# Mutating a nanobody against ribosomal protein uS2c

The starting design is a nanobody (VHH) that sits across helices and neighbouring loops of small ribosomal subunit protein uS2c from Galdieria sulphuraria. Every structure and binding effect here comes from computational prediction, not experiment.

Target: MTTSVVTLSELLAARVHLGHRFNKWNPKMVSFIYAERNKVHIIDLVQTAFLLGEACDYVKLLAKKGKKFLFVGTRQELNTILAEEAERCNSFYINQRWLGGLLTNWVTIKSRVQALEKKESEGFFNSLPKKESARLKKELDKLRRYFNGIRKMNTLPDVVIIIDQRKDLTAVQECNKLNIPTICIVDTNCNPDIVDLPIPANDDAICSVKLILGKLVDFIKEGQIERELSKTS

Starting nanobody: QVQLQESGGGLVQPGGSLRLSCAASGFTSDRFPMYWVRQAPEKGLEWVSTIWWPDDLTYYKDSVKGRFTVSRDNAKNTLYLQMNSLKPEDAAQYYCATRSKYGGPFAYRGQGTQVTVSS

Predicted structure:
Amino acid sequence: MTTSVVTLSELLAARVHLGHRFNKWNPKMVSFIYAERNKVHIIDLVQTAFLLGEACDYVKLLAKKGKKFLFVGTRQELNTILAEEAERCNSFYINQRWLGGLLTNWVTIKSRVQALEKKESEGFFNSLPKKESARLKKELDKLRRYFNGIRKMNTLPDVVIIIDQRKDLTAVQECNKLNIPTICIVDTNCNPDIVDLPIPANDDAICSVKLILGKLVDFIKEGQIERELSKTS
Amino acid sequence: QVQLQESGGGLVQPGGSLRLSCAASGFTSDRFPMYWVRQAPEKGLEWVSTIWWPDDLTYYKDSVKGRFTVSRDNAKNTLYLQMNSLKPEDAAQYYCATRSKYGGPFAYRGQGTQVTVSS
């Protein structure tokens, strides 16, 4: 059992246990809730430690097999942390906005970006009416900003790590349609049934998210190192 | 109702082999993690192995790596544990278990099957 990945003291210090107000809960989270204190649900950290440990073992094994990871978290306060942690393990991320169909319609969306970039480089926008040219330039600028974390992603990811289930529900739905495994932080107002590996935790506190992401990335890096070492033997 | 039924235990000599089976009913998800756990007399539950989706990824307790193999047959909804090179320390009641989507780990487990290793 890998529950020693993180101590209960570390989880408490990062405020991992502090869920949402009791009236905003999703009843499907009932078994992950330890208690109610001050009208807020308290998450069962023993389960958090176990499920985080399982997630860490899972991502390490996947990384050892050369699998590709996509980190998803589009809340603004998480943008920098998500990008930094994903880059730390040479992985992909979406931290701006999840475009509907990003995965389920990947070829079409990637082709749209490539087509617009080609038209810009050829000066095609200058040959259009002002209104049309401005619209296309604005669309291309948006796509570039949204695609920054996946510019080098040439194929669909093998596993997706999602920070905020409710904010990025479309990402969860697309992964499920494509049978792409999902690892997701689930706060007391989330549905644990729609993800493959729920990690019950506070998804509002930056310190909680950083701790969980940091541990996952540490184990991804360990798996990547083991993969590189196995190539030399 | 999730139900798990283990079978295949018995008496074996050190170095011998056994194959445990776990018939599952009441759920159909090959996306659920399945576990083997064991309990020796007067000891707590000890995790042995996990099998996980996709591609039936497997993890093992260090003391059983290379000797035990967990697998499953999704068509029969059955989990297996092939135990080779058995040692006296492996003697225990063996259980299969699964996580409920609504509960914590090992929320469902069967009655168990006894493995005895005589010296």

Numbering runs sequentially along each chain, without an antibody scheme. The binder's CDR2 lies against the target helix spanning Glu54 to Lys65, and CDR1 reaches target Glu54, Asn179 and Asp196. CDR3 covers target Phe50, Ser31 and the region around Asp193. Each variant mutates the current lead, the best binder so far.

## CDR3 and the edge of CDR2

The first variant, p.Tyr102Gln, replaces a residue that rests on target Lys28 and Asp193 and hydrogen-bonds to Asp193 and, through its backbone, Ser31. It is predicted to be neutral and is not kept. Its pose is too uncertain to interpret.

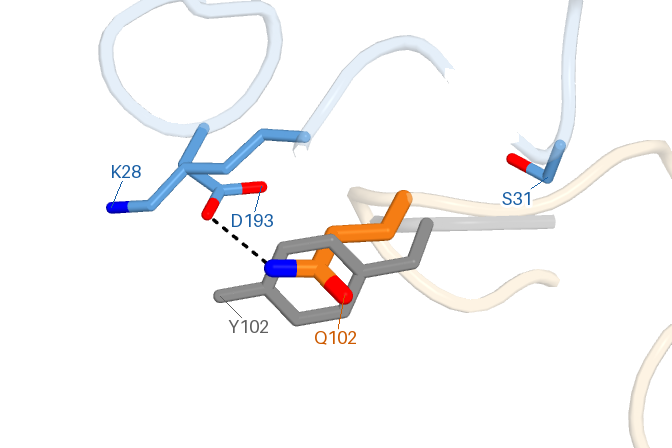
Binder p.Tyr102Gln, with the old side chain gray, the new one orange, and target Lys28, Ser31 and Asp193 blue. Only one of the repeated predictions is pictured each time, with dashes for its possible hydrogen bonds; only those that persist from model to model count as bonds in the text.

In CDR2, p.Trp53Leu removes a tryptophan that contacts target Asn179, Ile180, Pro181 and Asp196, with a backbone hydrogen bond to Tyr58. It scores level with the start, which stays the lead. The binder shifts and leucine finds no lasting partner, but binder Arg31 settles against target Asn179 and Pro181, perhaps compensating.

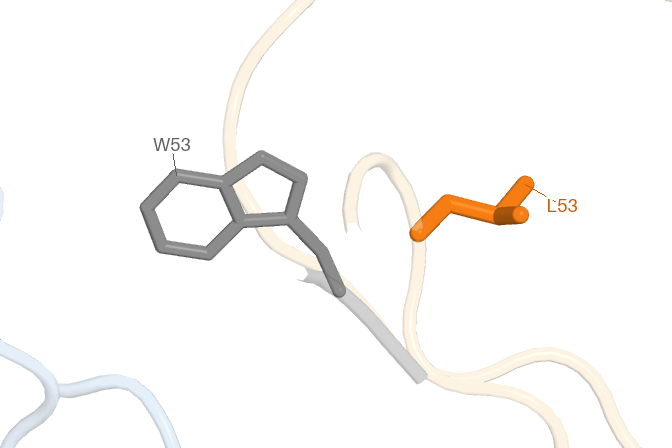
Binder p.Trp53Leu, with the old binder overlaid on the new pose.

Next come p.Lys101Arg, p.Tyr102Ser and p.Gly104Pro together. The lysine bonds to the backbone of target Asp193, the tyrosine touches Lys28, Ser31 and Asp193, and the glycine grazes Ser31 and Gln47. The variant is predicted to bind far better and becomes the current lead. Arg101 adds a salt bridge to target Asp196 and a hydrogen bond to the Val195 backbone. Ser102 tucks against target Pro192, bonding to Ser31 and Asp193, while Pro104 stays peripheral. A closer polar fit is plausible, though this variant alone cannot apportion credit.

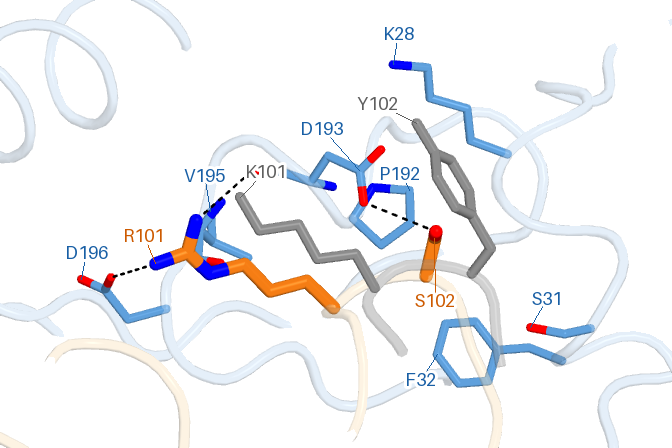
Binder p.Lys101Arg and p.Tyr102Ser near target Ser31, Pro192, Asp193, Val195 and Asp196.

Another variant combines p.Trp52Phe, p.Pro54Ile and p.Arg101Lys. Trp52 touches target Glu54, Tyr58, Asp196 and Leu197, Pro54 meets target Tyr58 and Pro181, and Arg101 holds target Asp193, Val195 and Asp196. The predicted effect is neutral, so the lead stands. Phe52 covers less, but Ile54 keeps proline's partners and Lys101 keeps the salt bridge, which may suffice.

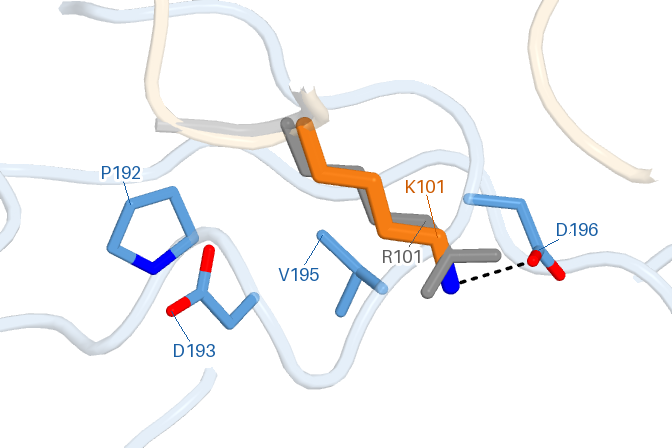
Binder p.Arg101Lys beside target Asp193, Val195 and Asp196.

## Around target Ser31 and Asp193

On its own, p.Pro104Gly reverts a proline that only brushes target Ser31 and Gln47. It scores below the current lead. Glycine is similarly peripheral, so direct contacts explain little. Proline may help by stiffening the loop.

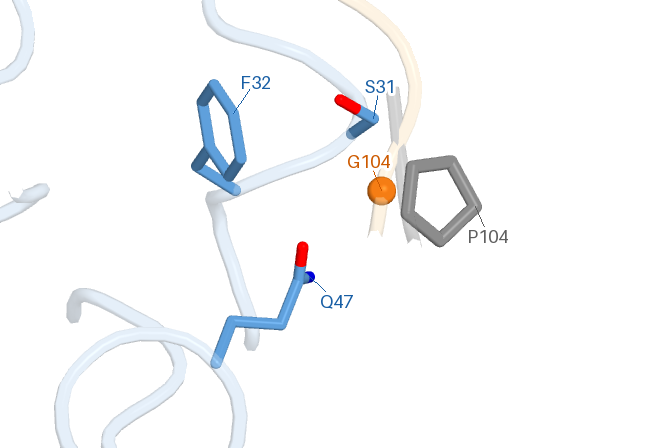
Binder p.Pro104Gly near target Ser31, Phe32 and Gln47.

The same p.Pro104Gly is then joined by p.Pro54Thr and p.Phe106Tyr, where Pro54 contacts target Tyr58 and Pro181 and Phe106 contacts target Phe50. This is expected to be a weaker binder. Tyr106 keeps its partner, while Thr54 hardly reaches target Tyr58. The glycine alone could account for the decline.

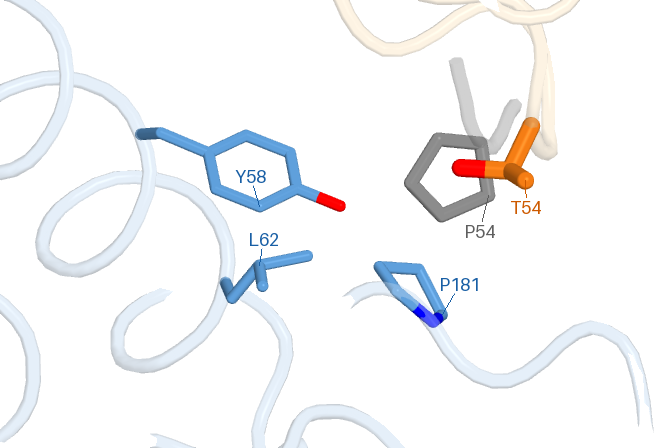
Binder p.Pro54Thr with target Tyr58, Leu62 and Pro181.

With p.Ser102Tyr, the serine nestled among target Ser31, Pro192 and Asp193 returns to tyrosine. The predicted effect is strongly negative. Tyrosine reaches target Lys28 and keeps the Ser31 bond but loses Pro192 and Asp193, suggesting that a small residue lets this loop sit closer.

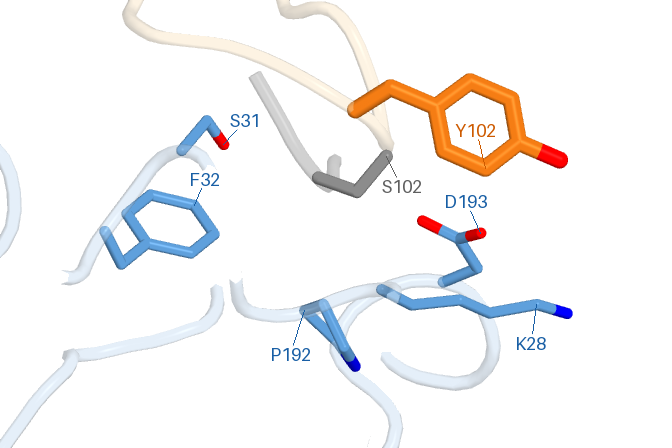
Binder p.Ser102Tyr among target Lys28, Ser31, Pro192 and Asp193.

Next door, p.Arg101Trp replaces the arginine that pairs with target Asp196 and bonds to the Asp193 and Val195 backbone. It is predicted to bind far worse, and no reliable pose emerges. A bulky, uncharged ring probably suits this acidic patch poorly.

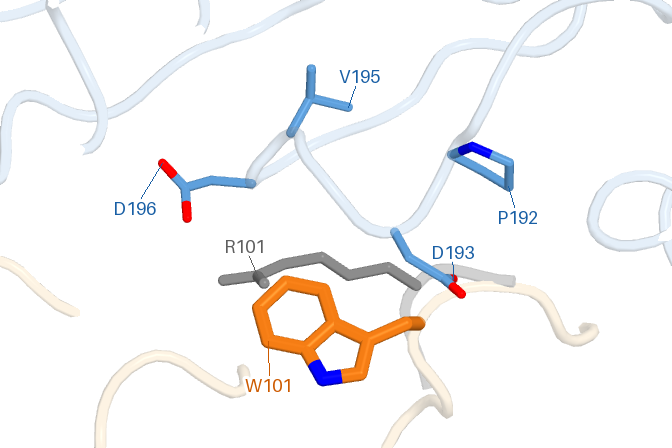
Binder p.Arg101Trp with target Pro192, Asp193, Val195 and Asp196.

The mutations p.Pro33Lys, p.Tyr35Trp and p.Ser102Ile span CDR1 and CDR3. Pro33 skims target Glu54, Tyr35 bonds to that glutamate and touches target Met1, and Ser102 bonds to target Ser31 and Asp193. The set scores far below the current lead. The model cannot place it dependably. Losing the serine may contribute, but no mutation is isolated.

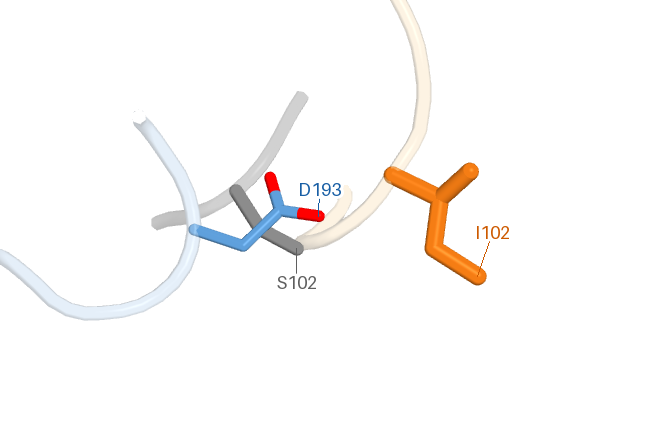
Binder p.Ser102Ile near target Asp193, with the old binder overlaid on the new pose.

Combining p.Trp52Phe, p.Arg101Lys and p.Pro104Gly alters the ring on target Glu54 and Tyr58, the bridge to Asp196, and the light touch on Ser31 and Gln47. The combination is predicted to be neutral and is not adopted. Lys101 retains only target Asp193, while Phe52 gains target Leu61 and the Gly104 backbone bonds to target Ser31. These gains might offset glycine's earlier cost.

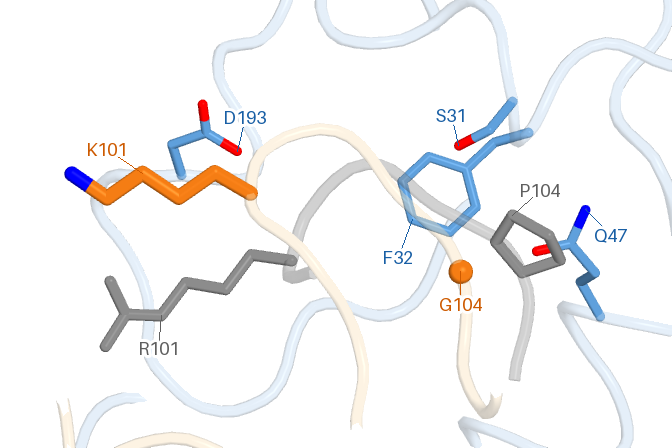
Binder p.Arg101Lys and p.Pro104Gly near target Ser31, Gln47 and Asp193, with the old binder overlaid on the new pose.

In p.Ser102His, an imidazole takes serine's place against target Ser31, Pro192 and Asp193. The mutation is predicted to be deleterious. Histidine preserves those contacts, but binder Arg101 loses its bond to target Val195, so the extra bulk may disturb its neighbour.

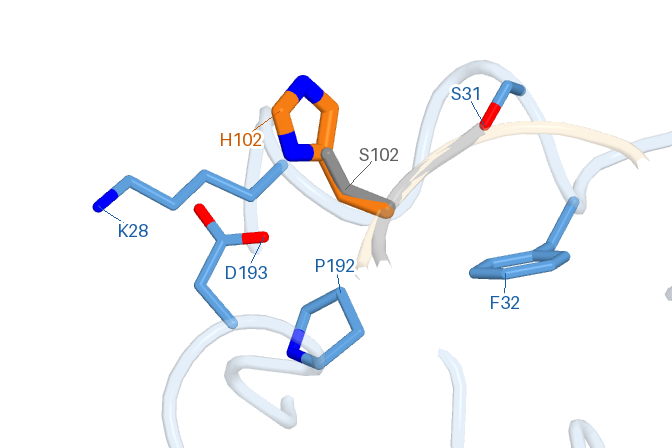
Binder p.Ser102His beside target Ser31, Pro192 and Asp193.

Alone, p.Arg101Lys changes the charged group facing target Asp193, Val195 and Asp196. It scores about the same as the lead, which keeps arginine. Lysine drops the hydrogen bonds to the target backbone but retains the salt bridge, apparently enough in this setting.

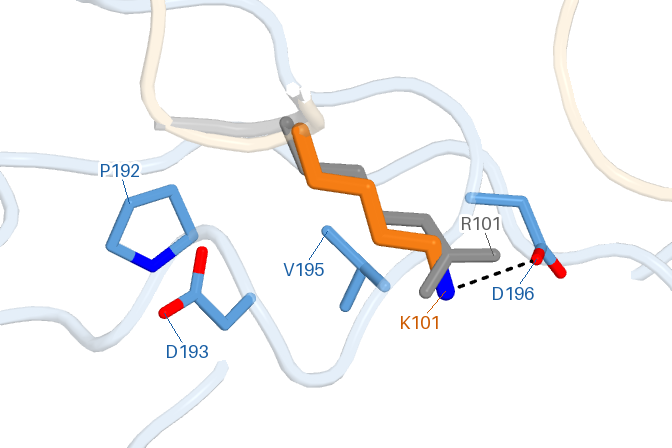
Binder p.Arg101Lys facing target Pro192, Asp193, Val195 and Asp196.

## The helix face and adjoining loops

A hydrophobic set follows: p.Leu57Ile, p.Pro105Leu and p.Phe106Leu. Leu57 lies on target Tyr58, Leu61, Leu62 and Lys65, Pro105 on target Gln47 and Phe50, and Phe106 on that same Phe50. The predicted effect is negative. Ile57 keeps its partners and Leu105 adds target Leu51, but Leu106 leaves target Phe50 for Met1. Lost aromatic packing or a looser loop could be responsible.

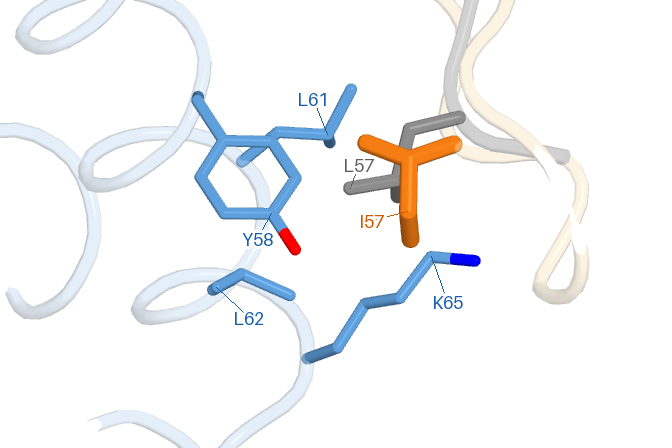
Binder p.Leu57Ile against target Tyr58, Leu61, Leu62 and Lys65.

In CDR1, p.Pro33Thr replaces the proline that skims target Glu54. It scores above the current lead and takes over. Threonine also makes little contact, but binder Trp52 gains a hydrogen bond to target Glu54, while binder Arg101 loses its bonds to the target backbone. The benefit may come indirectly, from the loops resettling.

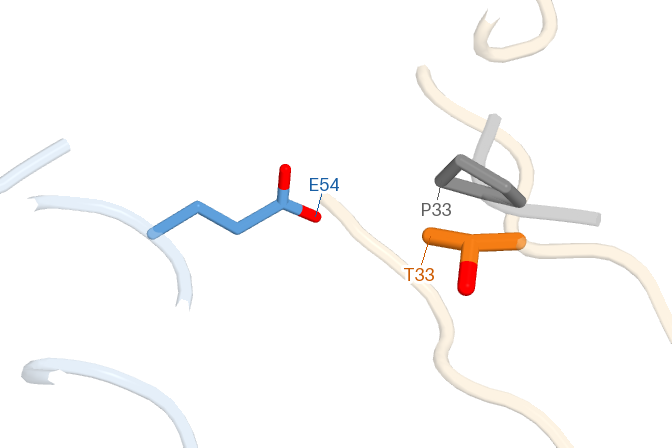
Binder p.Pro33Thr beside target Glu54.

On this background, p.Arg101Lys replaces an arginine that now only rests on target Asp193. The variant is predicted to bind worse. Lysine keeps that contact and adds a backbone hydrogen bond, so local contacts do not explain the result. Farther off, binder Pro105 loses target Phe50, hinting that tolerance for lysine depends on the overall fit.

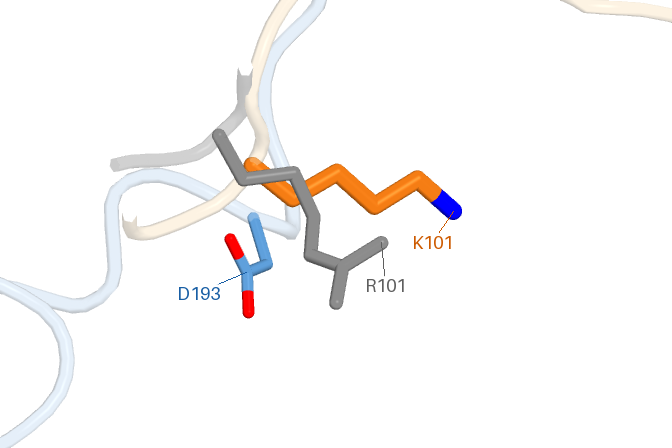
Binder p.Arg101Lys next to target Asp193.

Applied to the Thr33 lead, p.Trp53Leu removes the ring lying on target Asn179, Pro181 and Asp196. This is expected to be a much stronger binder, and it becomes the lead. Leu53 has no stable partner, but binder Phe32 now packs against target Tyr58, Pro181 and Asp196. Removing tryptophan may make room for it. Since the same mutation is neutral in the starting design, the benefit appears to depend on the intervening changes.

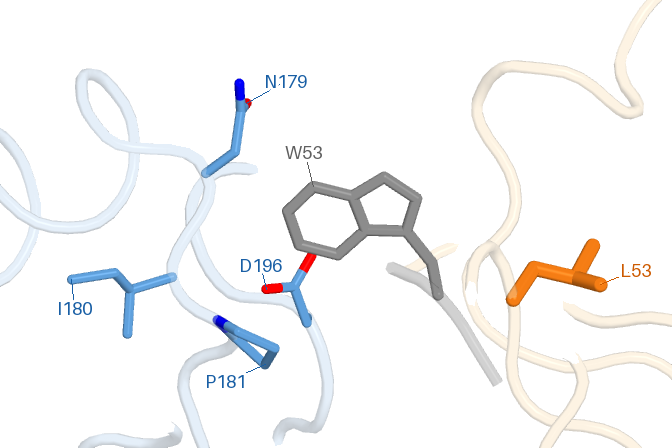
Binder p.Trp53Leu with target Asn179, Ile180, Pro181 and Asp196.

## The whole interface

The best design carries p.Pro33Thr, p.Trp53Leu, p.Lys101Arg, p.Tyr102Ser and p.Gly104Pro. It is predicted to bind far better than the start, with a confidently modelled interface.

Final nanobody: QVQLQESGGGLVQPGGSLRLSCAASGFTSDRFTMYWVRQAPEKGLEWVSTIWLPDDLTYYKDSVKGRFTVSRDNAKNTLYLQMNSLKPEDAAQYYCATRSRSGPPFAYRGQGTQVTVSS

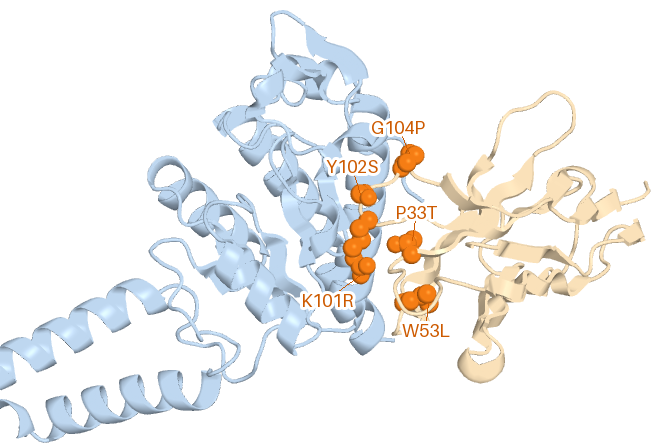
The final complex, with the target pale blue, the binder pale orange, and side chains that differ from the start as orange spheres.

Along the target helix, the predictions favor aromatic and aliphatic packing around a polar centre. Binder Trp52 and Leu57 cover target Tyr58 and Leu61, while binder Tyr35, Pro105 and Phe106 cover target Phe50. Between these patches, target Glu54 takes hydrogen bonds from binder Thr33, Tyr35 and Trp52 and a salt bridge from Arg99. Most of these roles rest on modelled contacts rather than single mutations. In this setting, leucine is favored over tryptophan at binder position 53, with binder Phe32 covering target Pro181.

At the target's acidic Asp193 and Asp196, the predictions favor a positive side chain at binder position 101, preferably arginine, with a small hydrogen-bonding serine at 102 and proline at 104. They disfavor tryptophan at 101, bulky rings at 102 and, in most variants tried, a return to glycine at 104.